Q: What surface of the target does this binder cover?

A: The binder, a nanobody, covers a mostly helical face of the tape measure chaperone, where hydrophobic side chains lie beside charged ones. All structures and binding outcomes here are computed, not measured.

Q: Here are the sequences, each numbered sequentially rather than by an antibody scheme.

Target: MAKFKIRIGGELPSFKLPVTFTCPDGKDATINMTVKHHSTDEMKEFYESEEKAPKGNVDFIRFMAEGWDLDEEFTDENISWLCSHYPSFVMALPQTYMAALAGHRAKV

Starting binder: QVQLVESGGGLVQPGGSLRLSCAASRSLSDFFSMGWYRQAPGKERESVASHYGRKQPVYADSVKGRFTISRDNAKNTVYLQMNSLKPEDTAVYYCTTIDYDDGVRSWGQGTQVTVSS

Folding the sequences together gives this model.
């Protein structure tokens, strides 16, 4: 089995992150996101900065993610639709993402 | 490690209001997320409201327009203002945080909210 190698100072690749959330009918759904590998400092700078005005959920999603496994393309319009119809996804993504960055990923 | 101490729960009639408080033992800027979950008897614990850093809070659909989360950085305290309370809001309310540095979620002990005639 090939082993993962860490390279100090190199650009970090995006990775897959399953995000599970509860739909309005009470059932769980999962979207497999492709997420960026932000550092803790980048997370703090983005979320604690008073100097940037957020444009809404699309900006927050695009800060963390660059793709998903849905059939629809990863576009601002489709992201906005998802966020407005599934607020539970909007609540779940950042929590799942932060847990993953910290090595606390839930097992499948 | 963080200690979270909730207060402000109680018994209230339908249509009433309560304000919950959660005092943290550390600066609120240490936390990626600070928010509230609740658990009603026989139900799963559910997210109610979350504050992500200094950005706009997120609410469950069931409480939008009735509940408001806010924070007081000087007092290391997060609040949940609950208006137009319904019997369905009866639950134990838990304060919760996620630390930026280690991603660890912490919970308070919970405060009971009962909405009843």

The first trial is Y100G+D101Q, in CDR3. Binder Y100 lies against target M43, K44 and E48, hydrogen-bonding to E48, while D101 forms a salt bridge with K44. Which direction does binding move?

A: Sharply downward, in the prediction. No reliable pose emerges, plausibly because an aromatic ring and a charge pair disappear together. The starting design stays.

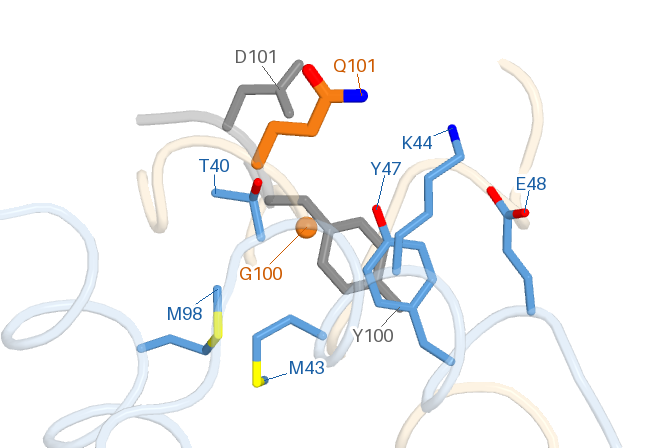
Y100G+D101Q near target M43, K44 and E48, with old side chains gray, new ones orange and target residues blue. Throughout, dashed lines are the polar contacts of just the one model drawn; a bond that most other predictions lack is treated as absent in the text.

Q: Binder G53, in CDR2, grazes target Y47 and E48, and D101 pairs with K44. Is G53K+D101L likely to reinforce the interaction?

A: No, it is predicted to undermine it badly. The binder's placement is uncertain, but lysine may crowd the loop, and leucine cannot keep the salt bridge.

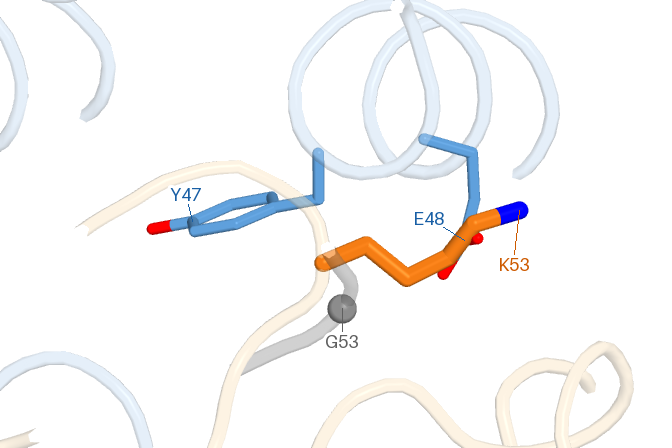
G53K, overlaid on the earlier design's pose, near target Y47 and E48.

Q: Binder S33, in CDR1, brushes target Q95, Y100 bonds to E48, and G103, in CDR3, skims M98 and A102. Would S33E+Y100F+G103L bind more weakly or more strongly?

A: More weakly, the prediction says, and without a dependable pose. Phenylalanine lacks the hydroxyl for bonding to target E48, though any of these substitutions could be responsible.

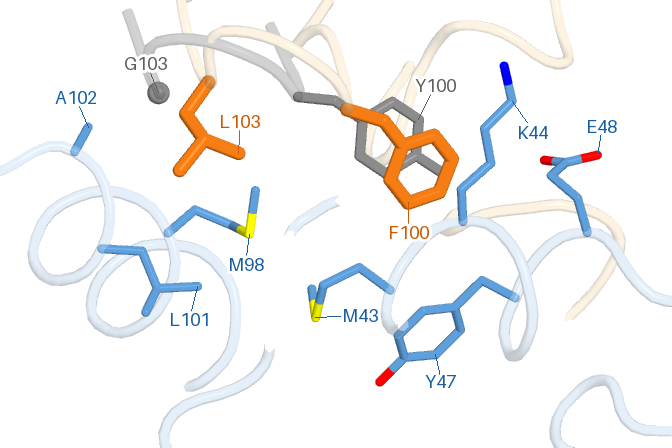
Y100F and G103L near target E48, M98 and A102.

Q: Y100F+D101G changes the binder residues that engage target E48 and K44. Does the binder become less sticky?

A: Yes, it is expected to be less sticky. Its contacts are unresolved, but keeping the ring may not be enough when the hydroxyl and neighboring charge go.

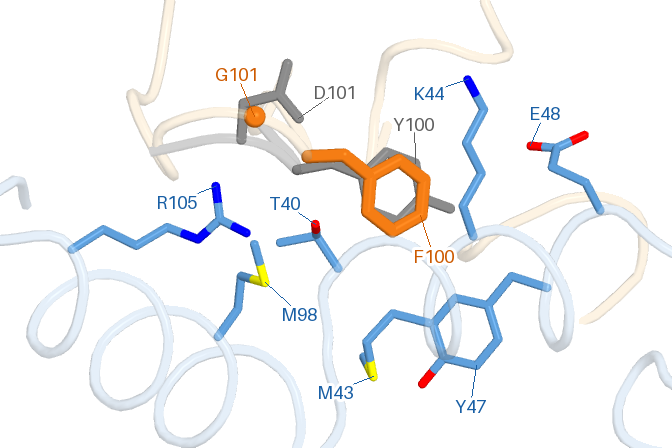
Y100F+D101G near target M43, K44 and E48.

Q: In CDR2, binder Y52 rests on target Y47, P94 and Q95, hydrogen-bonding to Q95 and M91's backbone. Binder R54 bonds backbone to backbone with target Y47 and forms salt bridges with E48 and E50. Does Y52M+R54F improve or worsen binding?

A: It greatly worsens predicted binding, leaving no clear pose. Methionine lacks tyrosine's flat ring and hydroxyl, and phenylalanine probably suits the acidic patch poorly.

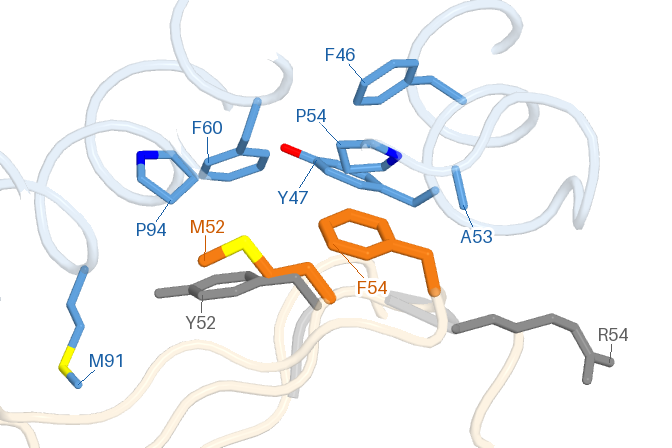
Y52M+R54F near target Y47, M91 and P94.

Q: Binder F32, in CDR1, nestles among target M43, Y47, P94 and M98, while D99, in CDR3, just reaches M98. Which way does F32N+D99N move binding?

A: Far downward, as modelled. The binder cannot be placed reliably; small, polar asparagine is probably a poor replacement for a ring in that hydrophobic cluster.

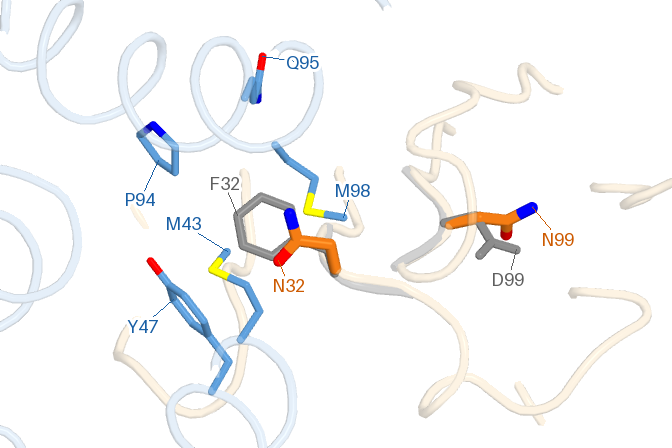
F32N+D99N, overlaid on the earlier design's pose, near target M43, Y47, P94 and M98.

Q: Y100S+G103P replaces the binder's ring over target M43, K44 and E48, and its glycine beside M98 and A102. Is the interaction reinforced?

A: No, it is predicted to be severely undermined, with no settled pose. Serine presumably cannot fill tyrosine's space, and proline may constrain the loop.

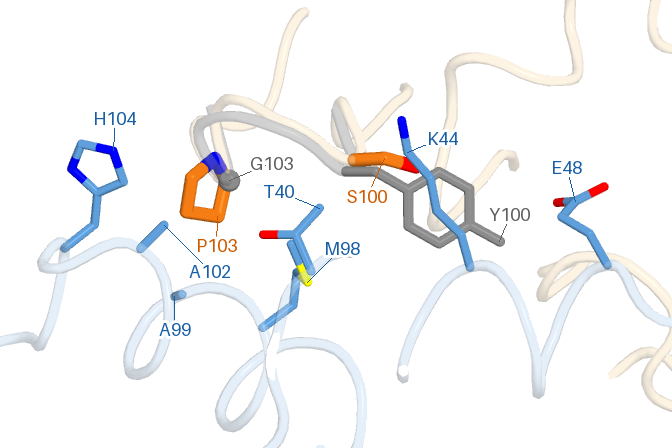
Y100S+G103P, overlaid on the earlier design's pose, near target K44, E48 and M98.

Q: Y100F+G103L changes those same positions, by target E48 and M98. Weaker or stronger than the best design so far?

A: Much weaker, by prediction, and its geometry is uncertain. The missing hydroxyl is again a suspect. This pair fares less badly with S33E added, hinting that the glutamate helps.

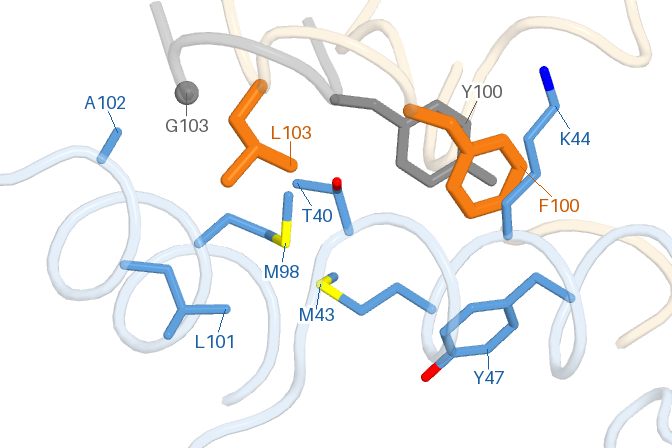
Y100F+G103L near target M43, K44, M98 and L101.

Q: Binder S50, in CDR2, lightly contacts target M91 and Q95, as G103 does M98 and A102. Does S50V+G103F make the binder less sticky?

A: No, it is predicted to be stickier, and becomes the best design so far. Binder F103 settles against target T40, M43, M98, L101 and A102, while V50 only grazes M91. Elsewhere, binder D30 gains a salt bridge to target K44, and Y52 loses its bond to Q95. Covering a largely hydrophobic patch with a ring probably helps, although neither substitution is tested alone.

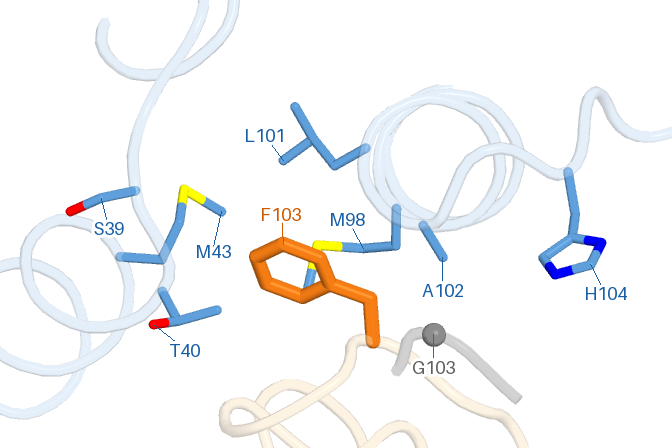
G103F near target T40, M43, M98, L101 and A102.

Q: Binder Y52 now lies on target F60 and P94 and bonds to M91's backbone, while D101 merely brushes T40. Does adding Y52E+D101M improve or worsen binding?

A: It worsens computed binding greatly. No trustworthy pose results, perhaps because glutamate brings a charge onto a nonpolar surface.

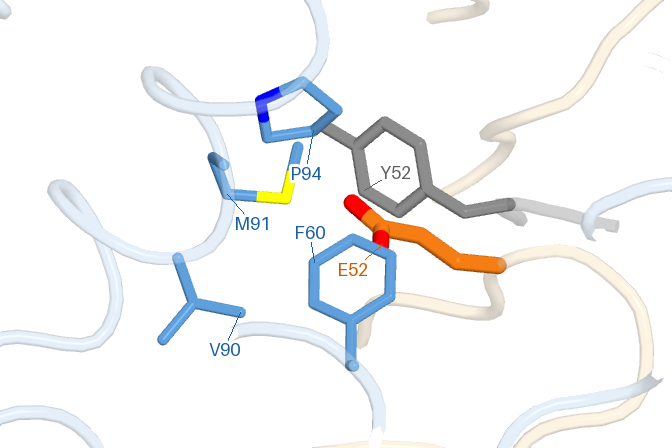
Y52E near target F60, M91 and P94.

Q: Binder S29, in CDR1, skims target K44 and E48. Binder R54 runs along target E48, E50 and A53, bonding to the backbones of Y47 and E48. Where does S29W+R54H take binding?

A: Steeply downward, in the prediction. The new contacts are unclear, but histidine lacks arginine's reach and dependable charge, and tryptophan may be too bulky.

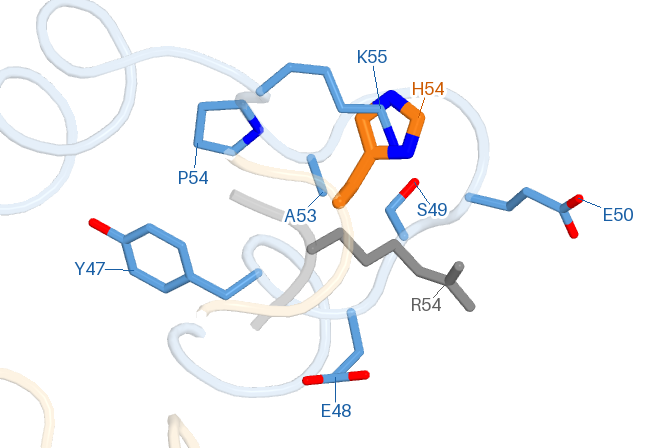
R54H, overlaid on the earlier design's pose, near target Y47, E48 and E50.

Q: Binder Y59, in CDR2, scarcely meets target P87 and M91, while Y100 covers M43, K44 and Y47 and bonds to E48. Is Y59D+Y100F likely to reinforce the interaction?

A: No, it is expected to undermine it heavily, with no convincing pose. Every Y100F variant so far loses ground, suggesting the hydroxyl matters, though Y59D could also unsettle CDR2.

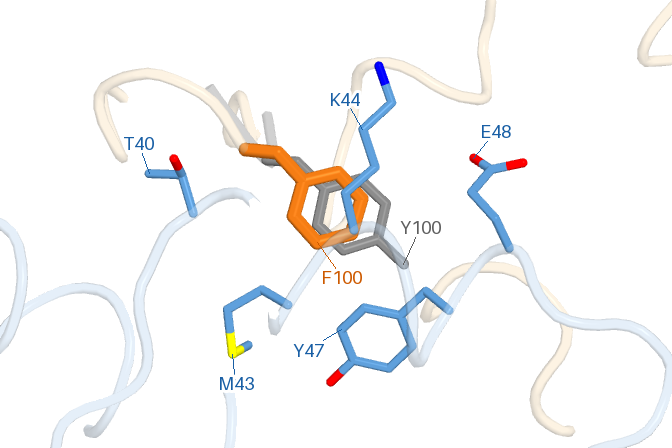
Y100F near target M43, K44, Y47 and E48.

Q: Binder S33 now has no consistent contact, and Y52 sits by target F60, M91 and P94. Binder K55, in CDR2, lies along target G56, N57 and F60, bonding to N57 and P54's backbone. Would S33E+Y52F+K55H bind more weakly or more strongly?

A: More strongly, as predicted here, so all three carry forward. Binder F52 presses against target F60, M91, P94 and Q95, H55 meets A53, and E33 brushes Q95. Binder V50 also closes onto target M91. This mostly nonpolar site may prefer a ring without a hydroxyl, but the credit cannot be divided.

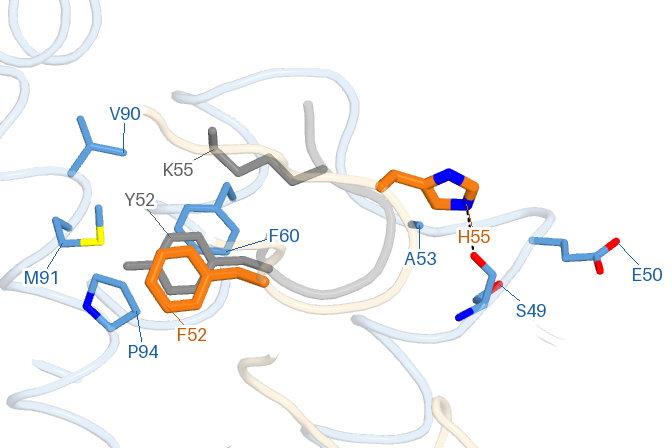
Y52F and K55H near target A53, F60, M91 and P94.

Q: Binder Q56, in CDR2, bonds to target N57 and rests on F60, while V104, in CDR3, has no lasting contact. Does Q56R+V104E make the binder less sticky?

A: No, it is predicted to be far stickier, and becomes the best design so far. Binder E104 lies against target H104 and hydrogen-bonds to it, whereas R56 only skims target K55, G56 and N57. Binder H55 now bonds to target N57. A carboxylate is a good partner for histidine, which may explain the gain, but either substitution could contribute.

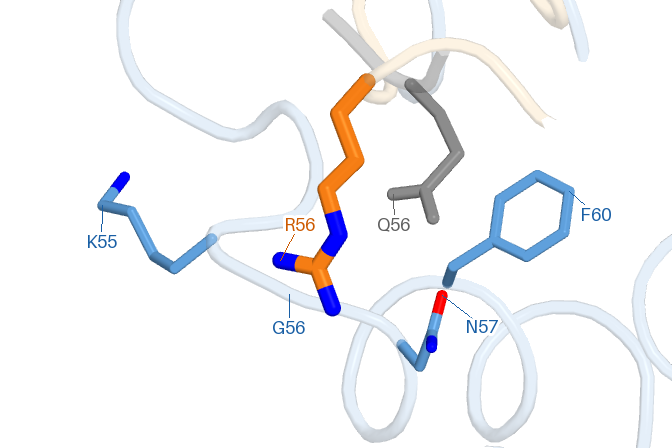
Q56R near target K55, G56, N57 and F60.

Q: Binder F52 covers target F60, M91, P94 and Q95, Y100 lies along the helix carrying E48, and binder R105, in CDR3, grazes Q95. Does F52D+Y100Q+R105T improve or worsen binding?

A: It worsens modelled binding drastically, and the pose is undetermined. Trading well-packed aromatic rings for polar side chains is the likeliest cause.

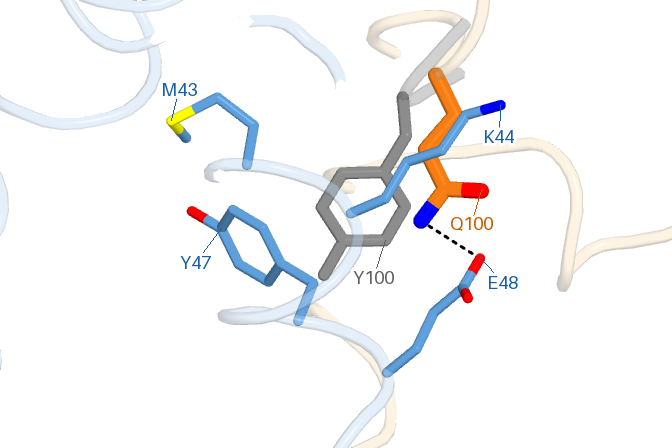
Y100Q near target M43, K44, Y47 and E48.

Q: Binder G53 brushes target Y47 and E48, and R54 bonds to their backbones and pairs with E50. Binder F103 occupies the patch around target M43 and L101. Which direction does G53R+R54T+F103W move binding?

A: Far downward, by prediction, with no reliable placement. Threonine cannot keep the salt bridge, while arginine and tryptophan may each need more room than is available.

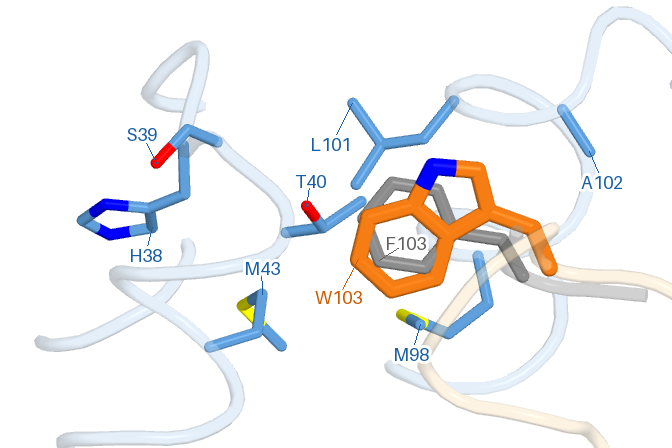
F103W near target T40, M43, M98 and L101.

Q: Binder R56 lightly touches target K55, G56 and N57, and E104 bonds to target H104. Is the interaction reinforced by R56F+E104Q?

A: No, it is predicted to be undermined. Binder F56 packs against target K55, G56, N57, F60 and V90, but Q104 holds no steady contact, and binder H55 loses its bond to target N57. The added packing apparently fails to repay the lost hydrogen bonds.

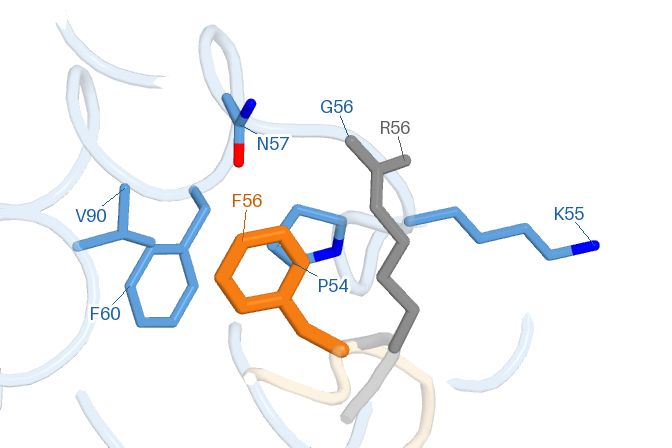
R56F near target K55, N57, F60 and V90.

Q: Binder Y59 just reaches target M91, and I98, in CDR3, rests on target M98. Would Y59S+I98W bind more weakly or more strongly?

A: Much more weakly, the prediction says. Binder W98 meets target M98 and A99, and S59 still grazes M91. In CDR2, the bond to target N57 passes from H55 to R56, and R54 leaves target A53. The loop may be disturbed, but these contacts do not explain so large a drop.

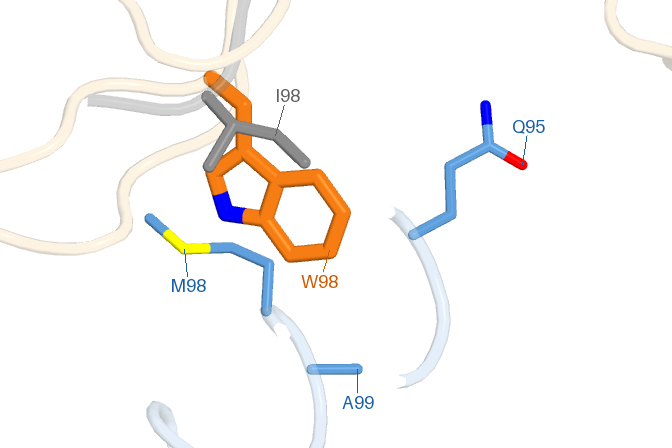
I98W near target Q95, M98 and A99.

Q: Binder Y59 skims target M91, as D102, in CDR3, does target T40 and A102. Does Y59F+D102A make the binder less sticky?

A: Yes, less sticky, as computed. Both new residues remain marginal contacts, while binder Y100 loses its packing on target Y47, and E104 its packing on target H104. The original residues may help position the loops.

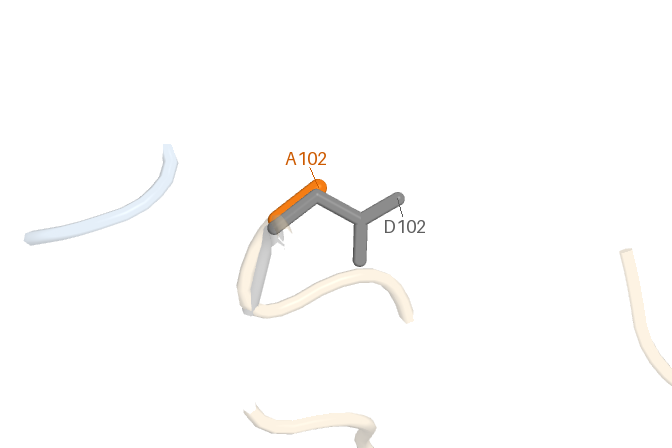
D102A on the binder, with no target residue close enough to be drawn.

Q: Which design is best overall?

A: The one carrying S33E+S50V+Y52F+K55H+Q56R+G103F+V104E. It is predicted to bind far better than the start, with a confidently modelled interface.

Final binder: QVQLVESGGGLVQPGGSLRLSCAASRSLSDFFEMGWYRQAPGKERESVAVHFGRHRPVYADSVKGRFTISRDNAKNTVYLQMNSLKPEDTAVYYCTTIDYDDFERSWGQGTQVTVSS

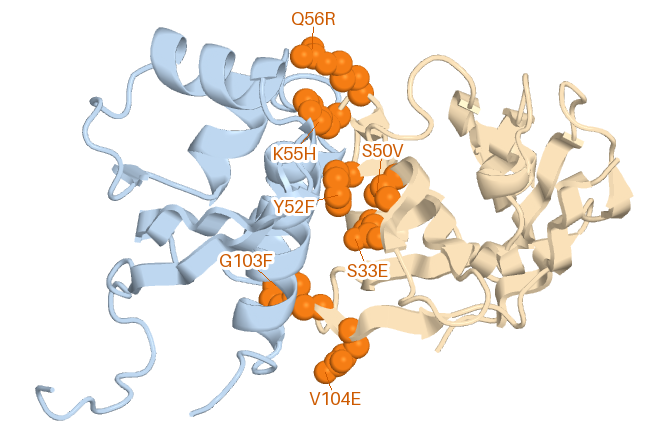
The whole final complex, with the target pale blue, the binder pale orange and side chains that differ from the start as orange spheres.

Q: What does this target want from a binder?

A: The predictions favor aromatic rings on its hydrophobic face: binder F32 on target M43, Y47, P94 and M98, F52 on F60, M91 and P94, and F103 around M43, M98 and L101. Smaller nonpolar side chains support them, with binder V50 and V58 on target M91 and I98 on target M98.

Around that core, they favor matched polar partners. Binder Y100 offers a ring and a hydrogen bond to target E48, R54 a positive charge to target E50, and D30 and E104 carboxylates to target K44 and H104, respectively. Binder H55 bonds to target N57, and framework Y37 and S47 to target Q95.

They disfavor variants that put small polar or acidic residues at binder 32 or 52, replace Y100 or R54, or add bulk at 53 or 98. Even the lightly contacting binder Y59 seems worth keeping. Because the substitutions come in combinations, each preference remains an inference.